# A helical minibinder for an EthD family reductase

The target is an EthD family reductase from an unclassified Gordonia, and the sequence used here may represent one domain of the protein.

Target sequence: MTYRITVLYGHPADPAAFDAYYQGTHAPIALKIPDLQGVEIQRLDPDAEGNTPPFYQIATLSFASAEAMGAALATPEGQAALADVPNFADGGATVVTGTVVTAL

Starting minibinder, 87 residues: DQKSKIKAFVEMFFQIPYIIAYAVFAELGEEDSEDFQELMEELEDMEDEFLEDEDMSFEELQAKYQEAWKEFMAALKKFIEEKKKKQ

Predicted starting complex, target first:
Amino acid sequence: MTYRITVLYGHPADPAAFDAYYQGTHAPIALKIPDLQGVEIQRLDPDAEGNTPPFYQIATLSFASAEAMGAALATPEGQAALADVPNFADGGATVVTGTVVTAL
Amino acid sequence: DQKSKIKAFVEMFFQIPYIIAYAVFAELGEEDSEDFQELMEELEDMEDEFLEDEDMSFEELQAKYQEAWKEFMAALKKFIEEKKKKQ
Repeated sequence: MTYRITVLYGHPADPAAFDAYYQGTHAPIALKIPDLQGVEIQRLDPDAEGNTPPFYQIATLSFASAEAMGAALATPEGQAALADVPNFADGGATVVTGTVVTAL
Repeated sequence: DQKSKIKAFVEMFFQIPYIIAYAVFAELGEEDSEDFQELMEELEDMEDEFLEDEDMSFEELQAKYQEAWKEFMAALKKFIEEKKKKQ
């Protein structure tokens, strides 16, 4: 069953610098992770009342299974992607993982 | 500094092996097994070691974490293979 790792990035001190680094450096590193089935990058909008969302950006990476994700992240490419996160995520990064239980 | 970067890295990512271990063992019906408990204890010991080493550079952490993850996945795959043979 599809397994996902989701990274919720907190609001950075300099959003333009975050975006430049993410697009120019981090995303190319992360795309080298083997056996990725999908990558989605989402920028969050304010709510209906105009409140700032609790996170700045969400990245979701999909794998064939929990074991497949573990194996992919054990590679040098996977480890390089994890190690790069502290270089730009000055607003913090919250990591969650889980099984996709419904696919419509 | 390096201490803050190390702490942030460990807090962000060290939980992933725990979650993978639980997901795999639970699928096999082994989440209450002694093998699972031993694996979780090994991961906890490694996490404590990373947090207690005040002289470790981030590069050293990265190398050690990569090797630990590799060994964890090898142990996990071995357990999965052994369980399947008993089916």

The site combines a helical surface of the target, running from A66 to N87, with strand residues around V95. The binder meets it with helices 1 and 3. All structures and changes in binding described here are computed, not measured. Every edit is made in the binder, and each variant is compared with the parent sequence, the best design up to that point.

## Helix 3 against the target's helices

The M73V/K77R/I80K form of the binder is predicted to grip the target far less tightly. In the parent, M73 lies across the target's E67, G70 and A71, I80 rests against E67, and K77 only grazes the surface. The variant has no reliable bound structure. Valine may be too short to replace methionine, but the three edits cannot be judged separately.

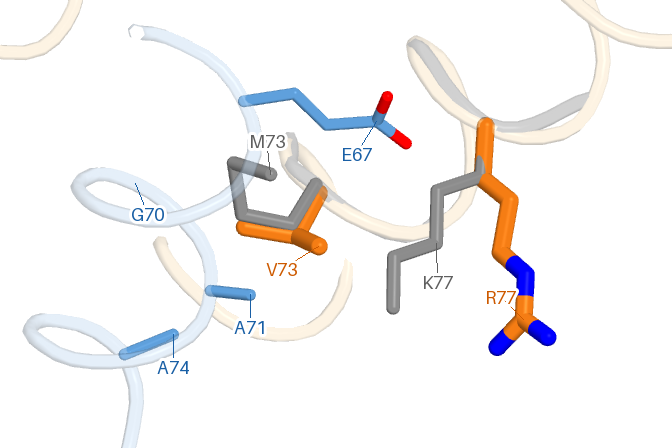
M73V and K77R, overlaid on the parent's pose near the target's E67, G70, A71 and A74, with old side chains gray, new ones orange and target residues blue. These views use one predicted model apiece and draw its polar contacts as dashes; the discussion ignores those that don't recur across predictions.

F58I appears, in the prediction, to impair binding severely. The parent's F58 packs against the target's A83, whereas the variant cannot be placed with confidence. Isoleucine is also hydrophobic, so the likely cause is shape: a broad ring can cover an exposed alanine that a shorter, branched side chain may miss.

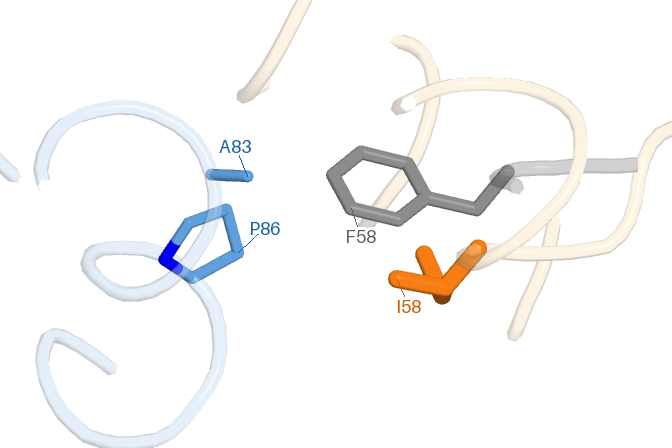
F58I beside the target's A83 and P86.

## The nonpolar face of helix 1 and its partners in helix 3

In the I20V variant, the predicted interaction with the target is roughly preserved. The binder's I20 touches the target's M69, while the smaller V20 meets A66 and G70. Nearby, the binder's I16 exchanges the target's V95 for I5 and L73, and its I19 settles against T97, although its F9 loses the target's P86. These shifts seem to offset one another, and the parent keeps I20.

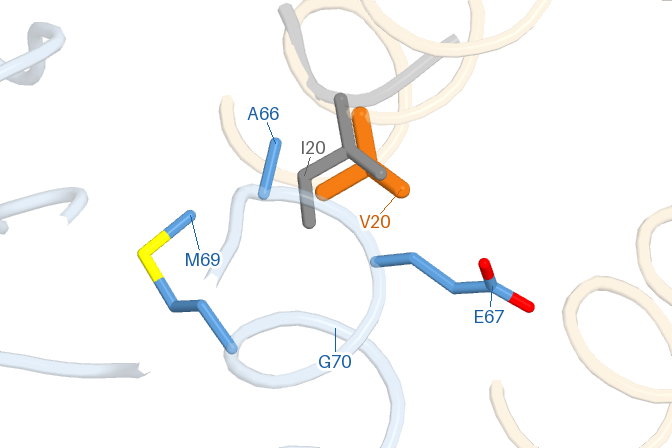
I20V among the target's A66, E67, M69 and G70.

Variant I16L/Q62G/K77R shows a large loss in computed affinity. In the parent, I16 contacts the target's V95 and Q62 contacts its A83, but the variant yields no dependable pose. Glycine removes a side chain and tends to destabilize a helix, while leucine changes the branching at position 16. Either could contribute, as could K77R.

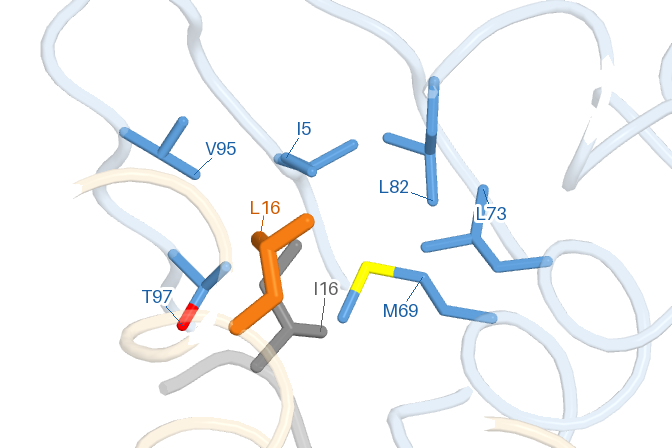
I16L with the target's I5, M69, L73, L82, V95 and T97.

The M12L form is expected to hold the target much more weakly. The binder's M12 reaches A93 on the target's strand, and with leucine the binding mode becomes uncertain. A flexible, unbranched side chain probably fits this space better than a forked one of similar size.

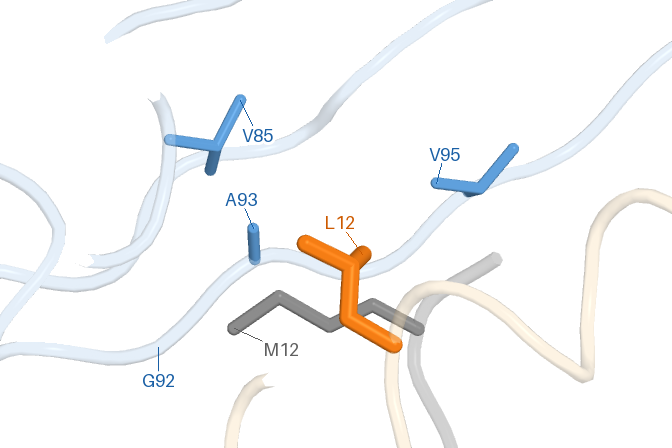
M12L near the target's V85, G92, A93 and V95.

F13V/W69M/I80V is predicted to impair binding greatly, and no convincing complex emerges. The parent's F13 contacts the target's L82, V85 and V95. Its W69 covers the target's G70, L73, A74 and L82 and hydrogen-bonds to the backbone of G70, which methionine cannot do in the same way. All three edits shrink contacting side chains, including I80 beside the target's E67, so their individual costs are unknown.

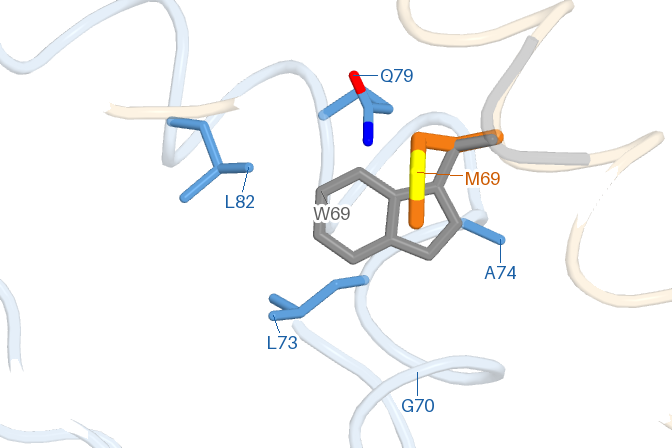
W69M, overlaid on the parent's pose, with the target's G70, L73, A74, Q79 and L82.

In the F13L variant, the modelled interaction is greatly weakened. This edit alone is enough to leave the binder without a reliable pose. The parent's F13 spans the target's helical L82 and V85 and its strand residue V95, and a smaller aliphatic side chain presumably cannot fill that junction.

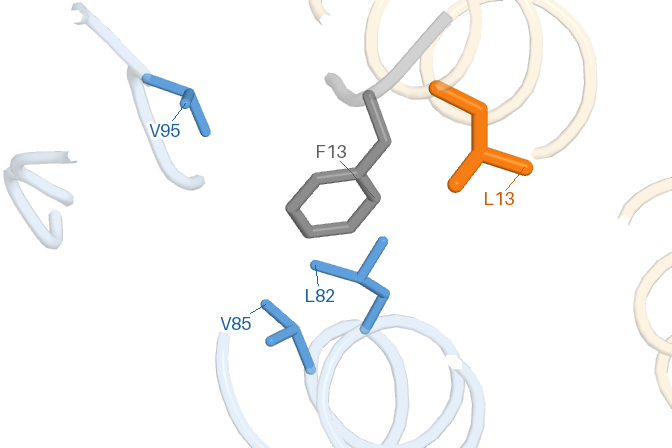
F13L facing the target's L82, V85 and V95.

## The strand edge and nearby positions

Variant I19K brings a gain in predicted affinity. The binder's I19 only brushes the target's Y3 and T97. K19 also makes light contact, now extending to V95 and V96, and the binder's I20 gains the target's A66. Lysine may suit this margin because its carbon chain can lie along the strand while its charge stays in water. I19K enters the parent sequence.

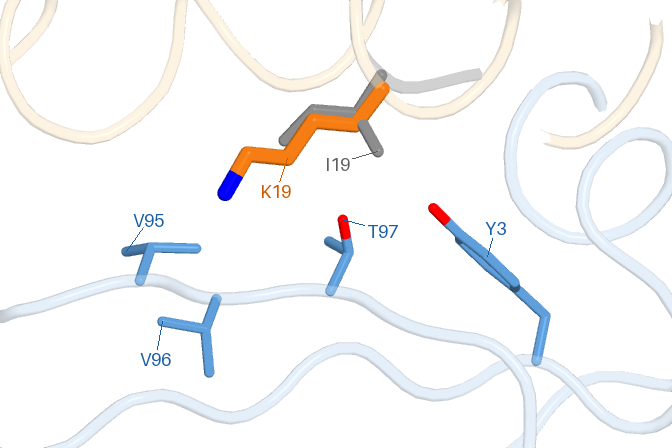
I19K alongside the target's Y3, V95, V96 and T97.

The A21L form is predicted to grip the target more tightly. Neither alanine nor leucine at this position makes a lasting contact with the target, and the new packing is distant, between the binder's K70 and the target's A74. The contacts do not explain the gain, which may arise within the binder's own fold. A21L is carried forward with I19K.

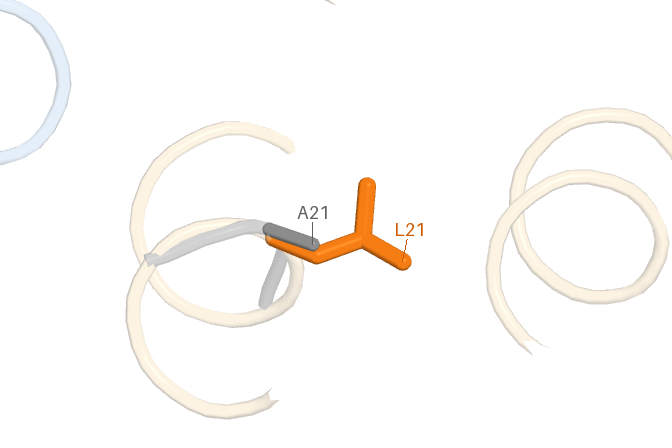
A21L, with no target residue close enough to be drawn.

K19I appears to impair modelled binding severely. It replaces the lysine that skims the target's Y3, V95, V96 and T97, and the complex is no longer confidently predicted. The result supports lysine here, but light contacts hardly explain its size. The starting design has a pose with I19, so the effect may depend on the presence of L21.

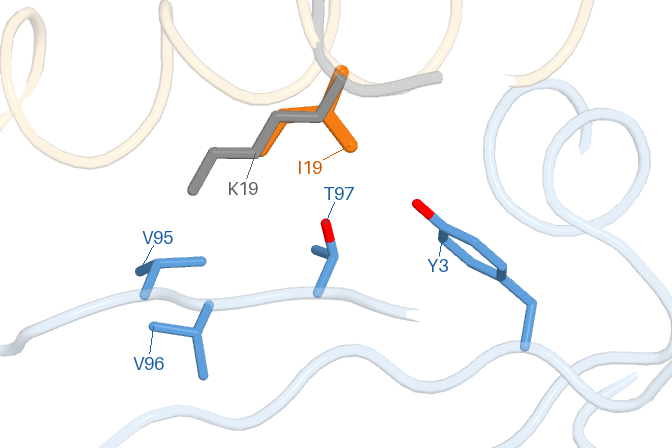
K19I next to the target's Y3, V95, V96 and T97.

In the K5R/F13L/I16P variant, the predicted interaction is much weakened, with no trustworthy pose. The parent's K5 packs against the target's P86 and hydrogen-bonds to N87, while F13 and I16 both touch the target's V95. F13L is already costly on its own in the starting design, and proline may distort helix 1. The effect of K5R remains unresolved.

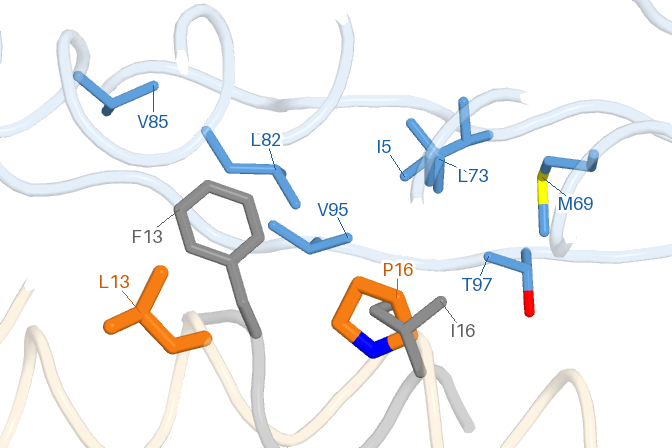
I16P and F13L with the target's I5, M69, L73, L82, V85, V95 and T97.

Variant K70A shows essentially no change in computed affinity. The binder's K70 packs against the target's A74, which alanine scarcely reaches. That contact therefore seems dispensable and is unlikely to account for the benefit of A21L. The parent retains K70.

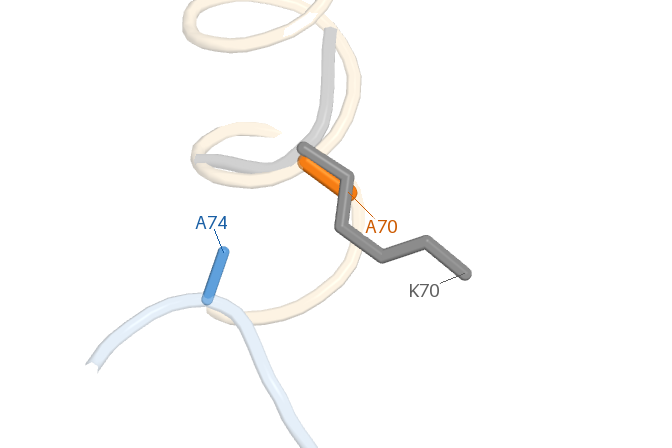
K70A opposite the target's A74.

## The surface around the target's A83 and P86

The F9Y/I16Q/K19L form is expected to grip the target far less tightly. In the parent, F9 lies on the target's L82 and A83, I16 touches V95, and K19 borders the strand. The variant gives no clear binding mode. It puts polar groups at two nonpolar contacts and removes the charge at position 19, and any of these changes could matter.

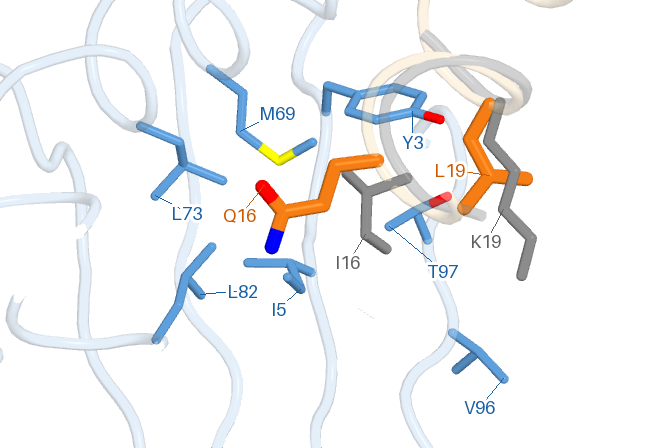
I16Q and K19L, overlaid on the parent's pose, with the target's Y3, I5, M69, L73, L82, V96 and T97.

F9Y alone is predicted to impair binding greatly. Like phenylalanine, Y9 packs against the target's L82 and A83, and it adds a hydrogen bond to Q79. The binder's I16 and K19 gain packing on the target's I5 and T97 respectively, while its K70 loses A74. These contacts do not account for the loss. One possibility is that the new bond fails to repay the cost of removing water from the hydroxyl. The parent keeps F9.

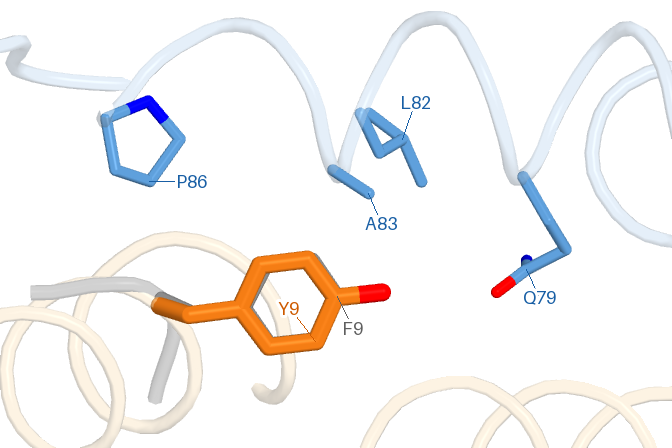
F9Y among the target's Q79, L82, A83 and P86.

In the M12A/I20N/F58H variant, the computed interaction is greatly weakened and the pose is uncertain. The parent's M12 contacts the target's V85 and A93, I20 contacts A66 and M69, and F58 contacts A83. Shortening one side chain and making two more polar probably erodes this packing. The result agrees with the sensitivity of positions 12 and 58 but isolates none of the edits.

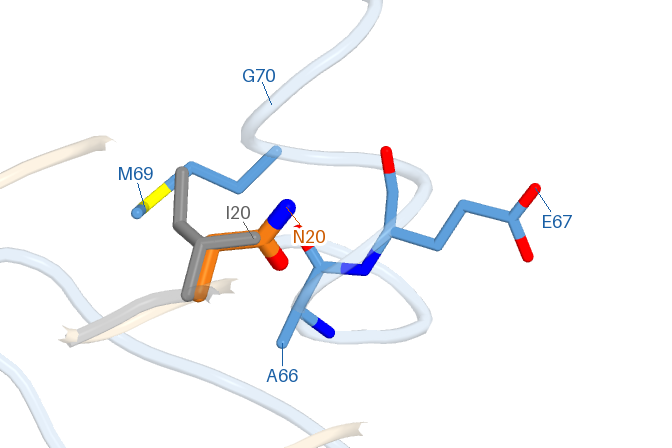
I20N, overlaid on the parent's pose, near the target's A66, E67, M69 and G70.

Variant S4R/A8M/Q66A gives a gain in predicted affinity. The parent's S4 and A8 have no steady contact with the target. R4 now hydrogen-bonds to the backbone of the target's P86, and M8 packs against P86 and A89. The binder's A66 still touches the target's Q79, and its M12 gains P86 and V95. The longer side chains plausibly extend the interface, although the credit belongs to the three edits together. All three are kept.

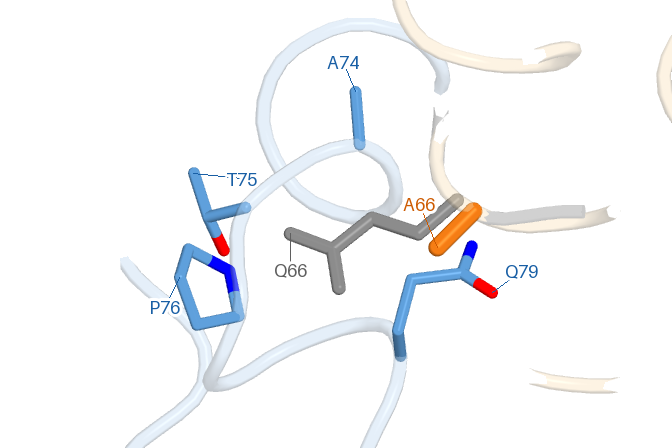
Q66A beside the target's A74, T75, P76 and Q79.

## The complete interface

The best design overall carries S4R, A8M, I19K, A21L and Q66A. It is predicted to bind far better than the starting design, and its interface is modelled with confidence.

Final sequence: DQKRKIKMFVEMFFQIPYKILYAVFAELGEEDSEDFQELMEELEDMEDEFLEDEDMSFEELQAKYAEAWKEFMAALKKFIEEKKKKQ

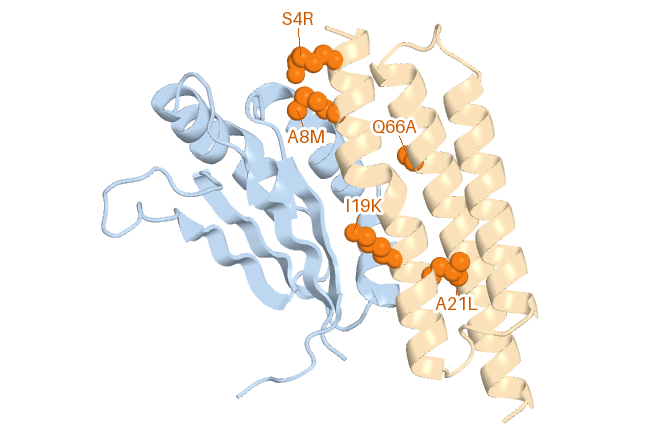
The final complex, with the target pale blue, the binder pale orange and side chains that differ from the start shown as orange spheres.

The predictions favor a largely nonpolar binding face with closely matched shapes. Single edits give the clearest evidence for four binder residues: F9 on the target's L82 and A83, F13 between L82, V85 and V95, flexible M12 across V85, P86, A93 and V95, and F58 over A83. The binder's W69 and M73 cover the target helix around G70, and its I16 meets the strand, but these are changed only in combinations.

Around this core, the predictions favor long side chains. The binder's R4, K5 and M8 together engage the target's P86, N87 and A89, and lysine is preferred to isoleucine at binder position 19. Leucine is favored at position 21 despite making no steady target contact. Position 20 accepts isoleucine or valine, and position 70 accepts lysine or alanine.

The changes to avoid, on these predictions, are aliphatic replacements for the binder's rings at 13 and 58, branching at 12, and a hydroxyl on the ring at 9, even though it offers the target a new hydrogen bond.